Biochemist: A lysine on one of the target's helices meets a tyrosine, a tryptophan and a glutamate from the binder. The target is a GyrI-like domain-containing protein from Bacillales, possibly just one domain of it, and the binder is a nanobody, numbered sequentially along its chain.

Target: MNMKVDTLPNYRLSYVRQIGPYGPGNIQAMETLKKWAEQNHLLGESAIILGIPQDNPETTLPENCRYDACIVISNEYQIDHSIRETKRI

Starting nanobody: QVQLVESGGGLVQAGGSLRLSCAASGSISRYNVMGWYRQAPGKQRELVAAILRDGDTYYADSVKGRFTISRDNAKNTVYLQMNSLKPGDTAVYYCNLQNFRGIIWREYWGQGTQVTVSS

Structure prediction before any mutation:
């Protein structure tokens, strides 16, 4: 059996968080992320963009639901002053 | 991948109306967001209007009350009715569809249709 195990580089997420009911507000979060990513030259063919509902709407009040619009960035990427929130995945 | 073709653009006097159409090569009912963006020369592309799969809508403040987005799932077409047009609405208008596969987001663009509003 020719299985390999490799360690991939750790990936950071640059993200925008919307708090509130899931729906049209998530669109604005994604637009904000895309504009930031374009300005920072991160929107290439290999860009990976995620939409992550962080809460279960069956058990979380709509006004407390968190939605993260994310783009994967390298660990070496230096974030300027436009968006300052990052997290690791 | 889905192909998107916009039509209905053109030259119109201020105060006039246009209806843009976006014909998709496949079913639009499986997309999470169907929308219209615009880009004027020297400006960033901006989201103008969107309709979600469940029918909820979004409008930019600059077009609220004047523009209406709609869709016809049977014809795989998204529409933008533009009323009370102003010179500031002059731009190339792009159709856009968005979906998620799991948490991975993807979007697809048309080639654009020019709208020119003369004073």
């Amino acid at each position: 059996m020719n299985m390999k195990v490799d360690t991939l580089p750790n990936y950071r997420l640059s993200y925008v968080r919307q708090i509130g009911p899931y729906g049209p507000g998530n669109i604005q979060a994604m637009e904000t992320l895309k504009k930031w990513a374009e300005q920072n030259h991160l929107l290439g063919e290999s860009a990976i963009i995620l939409g992550i509902p962080q809460d279960n709407p069956e058990t979380t009040l709509p006004e407390n639901c968190r939605y993260d619009a994310c783009i994967v960035i390298s660990n070496e990427y230096q974030i300027d002053h436009s968006i300052r929130e990052t997290k690791r995945i | 991948q889905v192909q998107l073709v916009e039509s209905g653009g053109g030259l119109v006097q201020a105060g006039g109306s246009l209806r843009l159409s976006c014909a998709a090569s496949g079913s639009i009912s499986r997309y999470n967001v169907m929308g219209w963006y615009r880009q004027a020369p020297g400006k960033q592309r901006e989201l103008v209007a969107a309709i979600l799969r469940d029918g909820d809508t979004y409008y930019a403040d600059s077009v609220k009350g004047r523009f209406t987005i709609s869709r016809d799932n049977a014809k795989n077409t998204v529409y933008l009715q533009m009323n009370s047009l102003k010179p500031g609405d002059t731009a190339v208008y792009y159709c856009n569809l968005q979906n998620f596969r799991g948490i991975i987001w993807r979007e697809y663009w048309g080639q654009g249709t020019q709208v020119t509003v003369s004073s």

How do they fit together?

Structural biologist: Every structure and effect here comes from comparing computed interfaces, and none is measured. That lysine is target K34, hydrogen-bonded to binder Y37 and salt-bridged to binder E107. Along the same helical face, the nanobody's CDR1 and CDR2 cover target P24, I27 and Q28. CDR3 runs beside a target strand, where binder I103 and W105 make backbone hydrogen bonds to target G51 and I49.

Biochemist: The first round is Y58G, in CDR2, where the tyrosine rests against target Q28. What happens?

Structural biologist: Computed binding goes down sharply. Glycine keeps no lasting hold on the target, and binder D56 loses its contact with target P24. Removing the side chain probably both uncovers the helix and loosens CDR2.

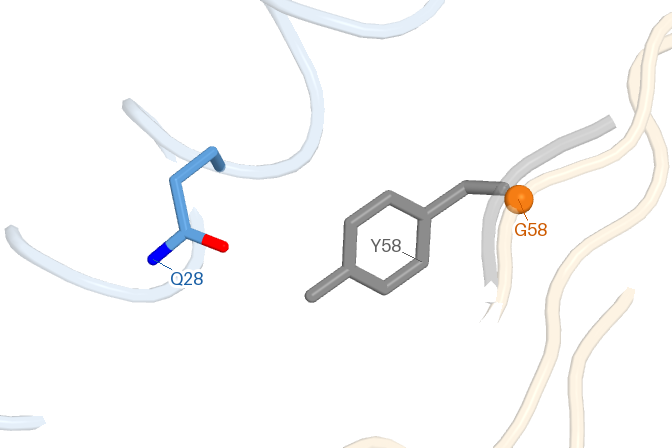
Y58G beside target Q28, with the old side chain gray, the new one orange and target residues blue. In every panel, a dashed line is a polar contact in that particular model; the text goes by what most predictions agree on, which may be fewer bonds.

Biochemist: Next come F100Y and E107W in CDR3. The phenylalanine lies against target G51, and the glutamate pairs with target K34.

Structural biologist: The pair scores far below the starting design, and the nanobody cannot be placed reliably. Losing the salt bridge could be responsible, as could adding a hydroxyl to a nonpolar contact.

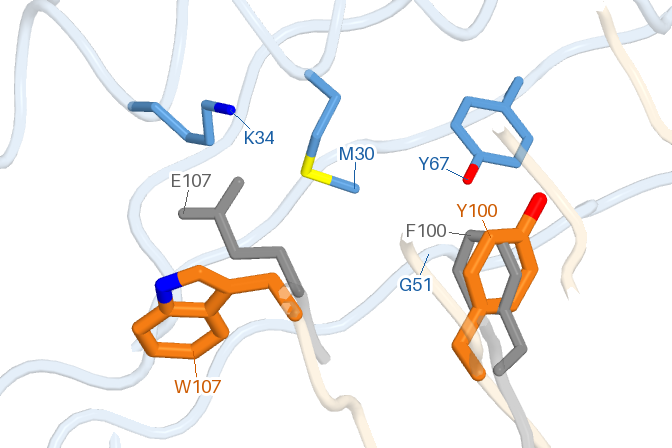
F100Y and E107W overlaid on the earlier pose, with target M30, K34, G51 and Y67.

Biochemist: What about L52F with Y58I? In CDR2, the leucine touches target G23 and I27, and the tyrosine target Q28.

Structural biologist: Predicted binding is greatly reduced, with no dependable pose. A rigid ring and a side chain branched near the backbone may fit poorly against the helix, but their effects are inseparable here.

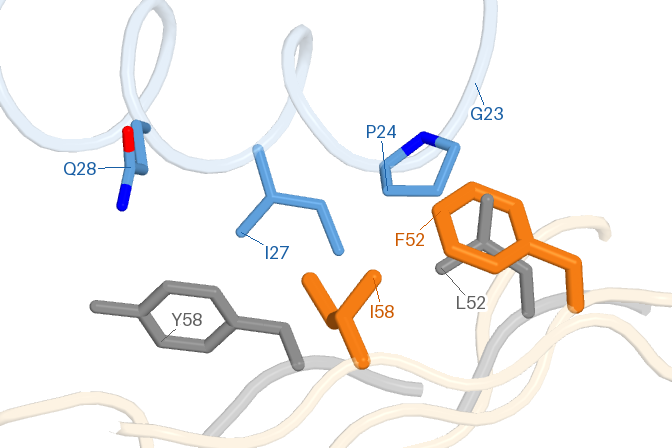
L52F and Y58I near target G23, P24, I27 and Q28.

Biochemist: Now Y58L with W105M. The tyrosine contacts target Q28, while the CDR3 tryptophan spans target M30, K34 and I49 and bonds to the I49 backbone.

Structural biologist: The modelled interface improves, and this becomes the working design. Binder L58 reaches target I27 as well as Q28, and binder M105 keeps both the backbone bond and the packing with target I49. Framework Q44 now meets target K35 and hydrogen-bonds to target E38, while binder F100 leaves target G51. Slimmer side chains may let the nanobody settle differently, though this round alone credits neither change.

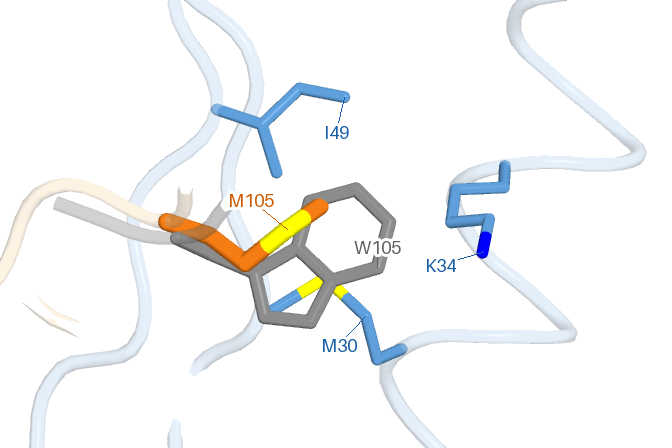
W105M with target M30, K34 and I49.

Biochemist: On that background, what does L52I do? The leucine still sits against target G23 and I27.

Structural biologist: Predicted binding is essentially unchanged, so leucine stays. The isoleucine keeps those contacts and adds target P24. This nonpolar patch seems to accept either isomer.

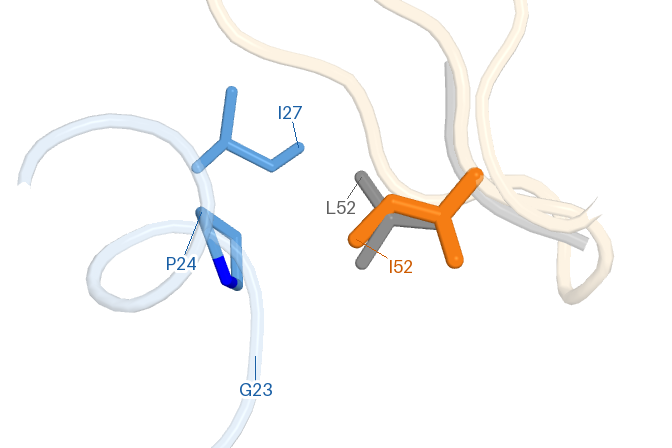
L52I with target G23, P24 and I27.

Biochemist: And I104L, in CDR3, where the isoleucine leans on target L50?

Structural biologist: Computed binding falls steeply, and no convincing pose emerges. Isoleucine's branching near the backbone favors an extended chain, so it may help align CDR3 with the target strand in a way leucine cannot.

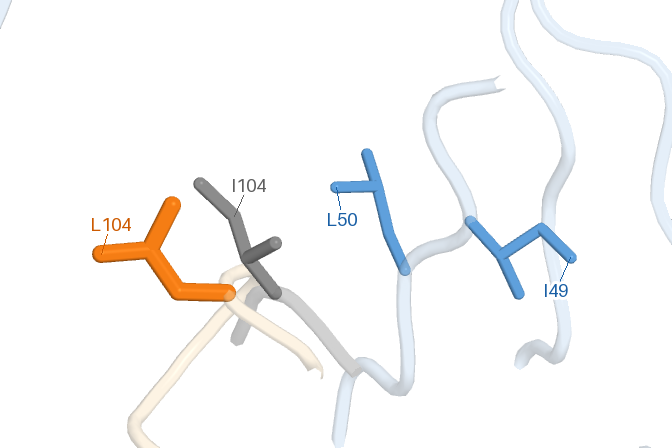
I104L overlaid on the earlier pose, with target I49 and L50.

Biochemist: R53I replaces a CDR2 arginine that has no persistent contact with the target.

Structural biologist: It scores far below the working design, and its placement is uncertain. The contacts don't explain this. The arginine might support the loop's shape.

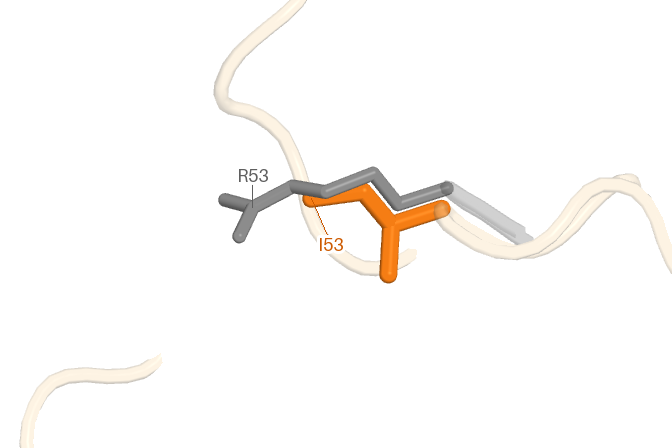
R53I overlaid on the earlier pose, with no target residue close enough to draw.

Biochemist: What of F100S? In the working design, that phenylalanine rests on target M30.

Structural biologist: The modelled interface deteriorates badly, leaving no trustworthy pose. Aromatic rings pack well against methionine, and a small polar serine probably leaves that surface uncovered.

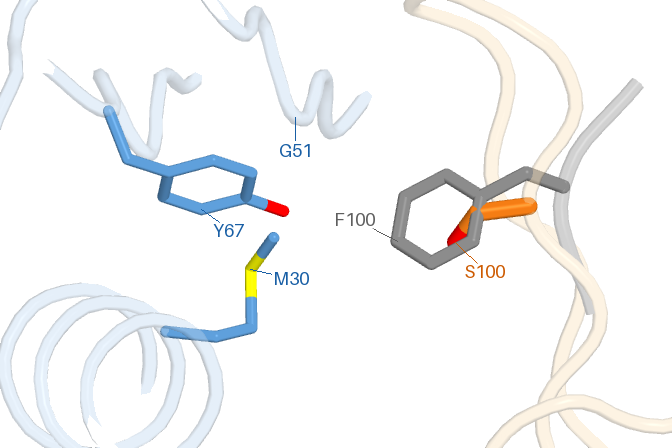
F100S overlaid on the earlier pose, with target M30, G51 and Y67.

Biochemist: Now L52F by itself, replacing the leucine over target G23 and I27.

Structural biologist: Predicted binding is much reduced. The ring touches target P24 and I27 but leaves G23. Binder M105 gains target M30, yet binder Q44 loses target K35 and E38. Those distant shifts suggest that the bulky ring tilts the whole nanobody.

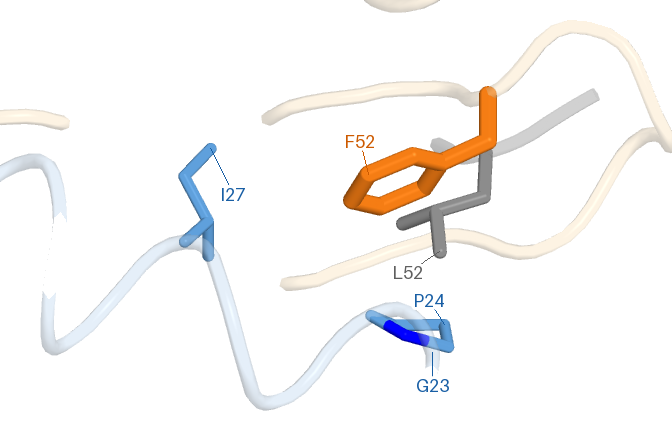
L52F with target G23, P24 and I27.

Biochemist: Then L58R with F100I. The leucine covers target I27 and Q28, and the phenylalanine target M30.

Structural biologist: Together they score well below the working design, without a reliable docking position. One puts a charge beside a hydrophobic residue and the other removes a ring from the methionine, so either could be the cause.

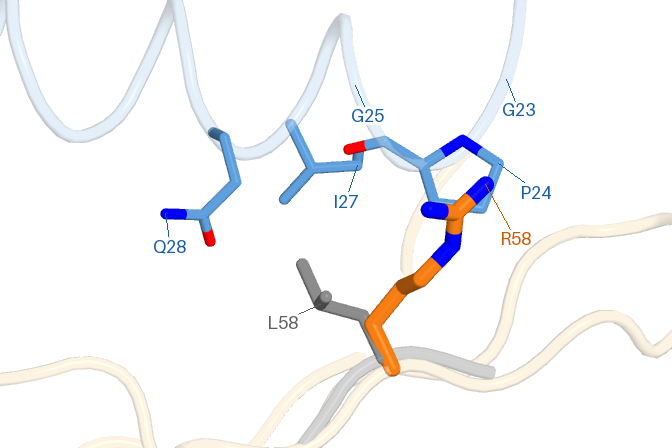
L58R overlaid on the earlier pose, with target G23, P24, G25, I27 and Q28.

Biochemist: How about L52M with E107W? The leucine contacts target G23 and I27, and the glutamate makes the salt bridge to target K34.

Structural biologist: Computed binding goes down a long way, and the pose is unresolved. Tryptophan cannot supply the lysine's countercharge, and both variants carrying it fare poorly. That is suggestive, although each includes another change.

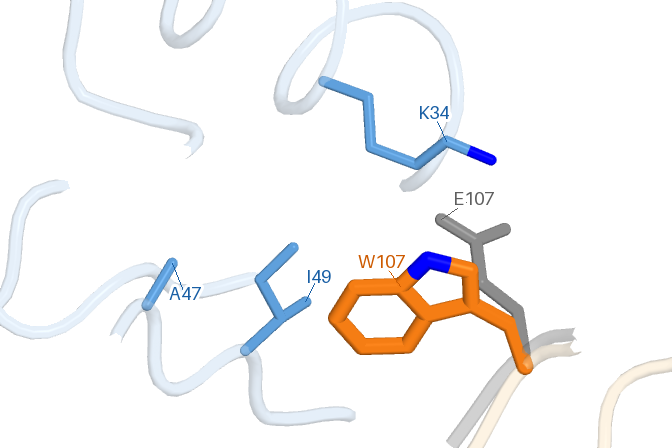
E107W overlaid on the earlier pose, with target K34, A47 and I49.

Biochemist: The next round combines L52I and T57M in CDR2. The leucine lies on target G23 and I27, and the threonine only grazes target P24.

Structural biologist: The modelled interface deteriorates severely, with no clear placement. Since L52I alone is neutral, suspicion falls on T57M or the combination. Threonine favors strand structure and may steady this part of CDR2.

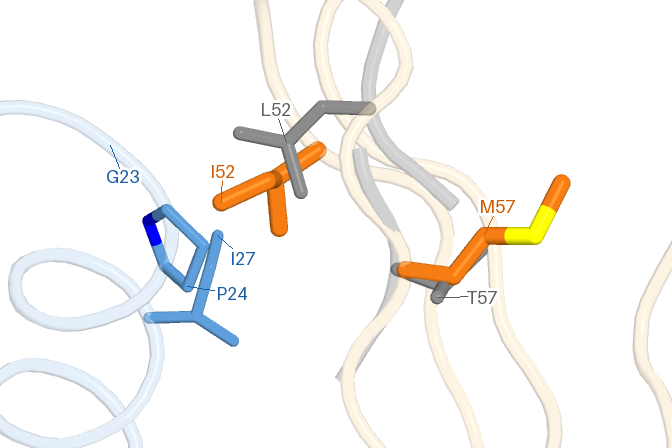
L52I and T57M overlaid on the earlier pose, with target G23, P24 and I27.

Biochemist: What about L58V with M105V? The leucine touches target I27 and Q28, and the methionine lies against target I49, bonded to its backbone.

Structural biologist: Predicted binding is strongly reduced. Binder V58 trades target Q28 for P24, while binder V105 keeps its I49 interactions and adds target L50. However, binder Q44 loses its packing with target K35, and binder F100 leaves target M30. The shorter side chains may shift the nanobody at the expense of contacts elsewhere.

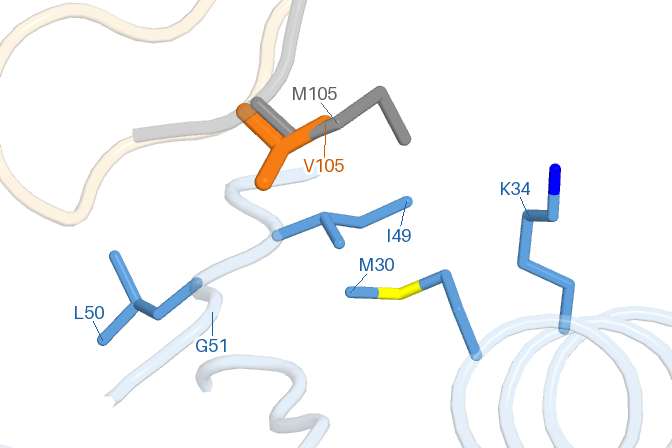
M105V with target M30, K34, I49, L50 and G51.

Biochemist: Next are Q98K and R101I in CDR3. The glutamine brushes target E31 and K34, and the arginine has no stable partner on the target.

Structural biologist: This variant scores below the working design. Binder K98 puts a positive charge near target K34, while binder I101 remains unengaged. Binder Y37 loses its hydrogen bond to target K34, and binder Q44 its packing with target K35. Repulsion between the lysines is plausible, but R101I may contribute.

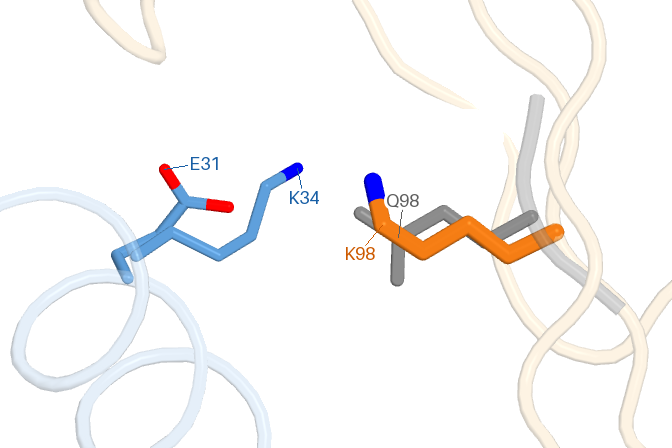
Q98K with target E31 and K34.

Biochemist: And I103G? That CDR3 isoleucine sits against target L50 and I52, with a backbone bond to target G51.

Structural biologist: Computed binding drops heavily, and the complex has no settled arrangement. Glycine could still make the backbone bond, but it gives up the hydrophobic packing and probably makes the strand pairing too flexible.

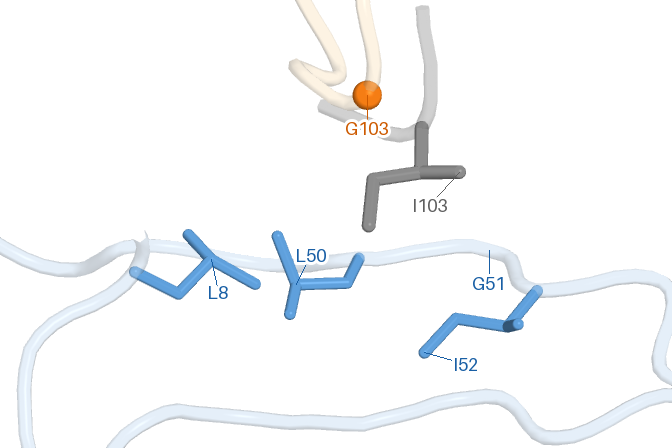
I103G overlaid on the earlier pose, with target L8, L50, G51 and I52.

Biochemist: L58Y restores the original tyrosine where leucine contacts target I27 and Q28.

Structural biologist: Predicted binding is about the same, and leucine is kept. The tyrosine rests on target I27 and hydrogen-bonds to target Q28, so either residue appears able to cover this spot. This variant differs from the start only by W105M, which points to that change as the source of the earlier gain.

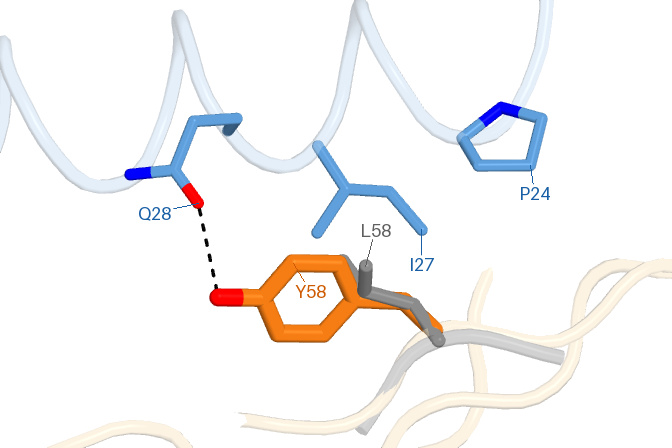
L58Y with target P24, I27 and Q28.

Biochemist: What does E107D do, shortening the acid that pairs with target K34?

Structural biologist: It scores level with the working design, which keeps its glutamate. Aspartate preserves the salt bridge, although binder Y37 loses its hydrogen bond to that lysine. The charge seems to matter more than the exact reach.

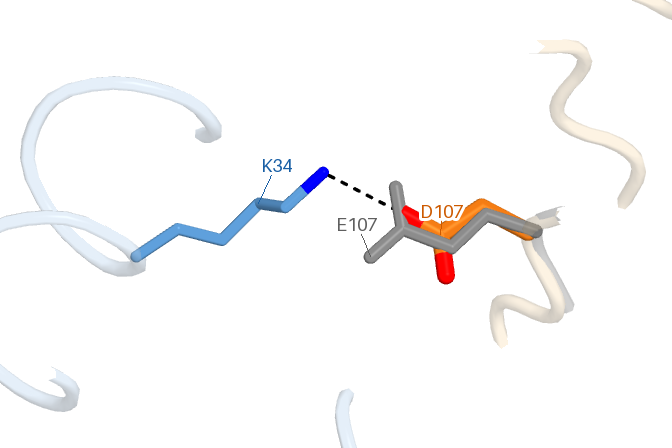
E107D with target K34.

Biochemist: Now D56V, at a CDR2 aspartate that only skims target P24.

Structural biologist: Predicted binding is reduced by a wide margin, and the pose becomes doubtful. So light a contact hardly explains it. Aspartate often stabilizes tight turns, which valine suits poorly, so the loop's shape may be affected.

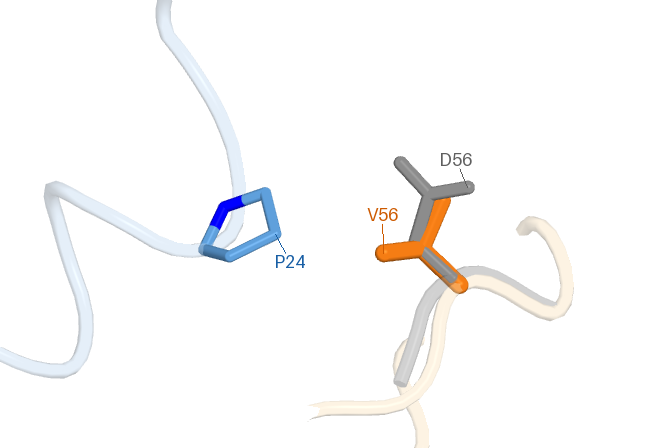
D56V overlaid on the earlier pose, with target P24.

Biochemist: And L52M by itself, in place of the leucine on target G23 and I27?

Structural biologist: Computed binding goes up, and the change joins the working design. Methionine contacts target G23, P24 and I27. Isoleucine reaches the same residues without a gain, so the advantage probably lies in how an unbranched, flexible chain fits them. This also implicates E107W in the earlier loss when the two were combined.

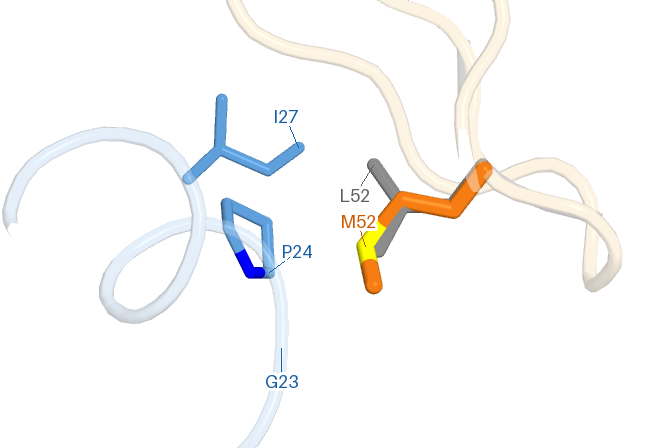
L52M with target G23, P24 and I27.

Biochemist: Which design comes out best overall?

Structural biologist: The one carrying L52M, Y58L and W105M, which scores above the start and has a confidently predicted interface.

Final nanobody: QVQLVESGGGLVQAGGSLRLSCAASGSISRYNVMGWYRQAPGKQRELVAAIMRDGDTLYADSVKGRFTISRDNAKNTVYLQMNSLKPGDTAVYYCNLQNFRGIIMREYWGQGTQVTVSS

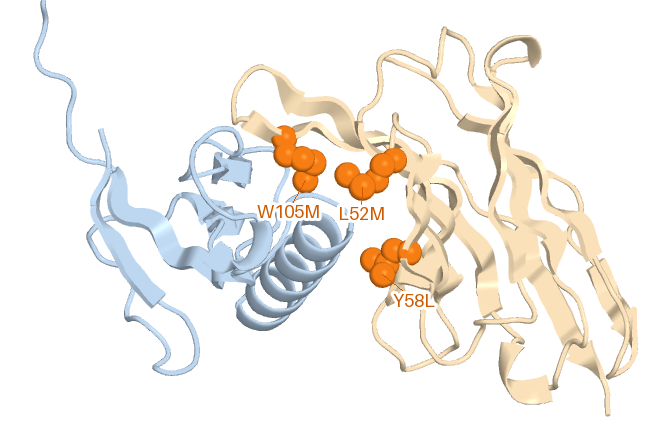
The whole final complex, with the target pale blue, the binder pale orange and side chains that differ from the start as orange spheres.

Biochemist: So what does this target want from a binder?

Structural biologist: The predictions favor nonpolar cover over target G23, P24 and I27, with methionine at binder position 52 and leucine or tyrosine at 58, alongside binder V33 and A50. They favor a CDR3 paired with the target strand from I49 to G51, with isoleucines at binder positions 103 and 104 and methionine at 105, plus phenylalanine at 100 against target M30. Target K34 is best served by an acid at binder position 107. In the framework, Y37 bonds to target E31 and K34, and Q44 to target K35, E38 and Q39, though neither binder residue is varied.

On the binder, the predictions argue against phenylalanine at 52, glycine at 58 or 103, serine at 100 and leucine at 104, and less certainly against tryptophan at 107 or a positive charge near target K34. They also favor keeping binder R53, D56 and probably T57, which seem to matter despite little or no contact with the target.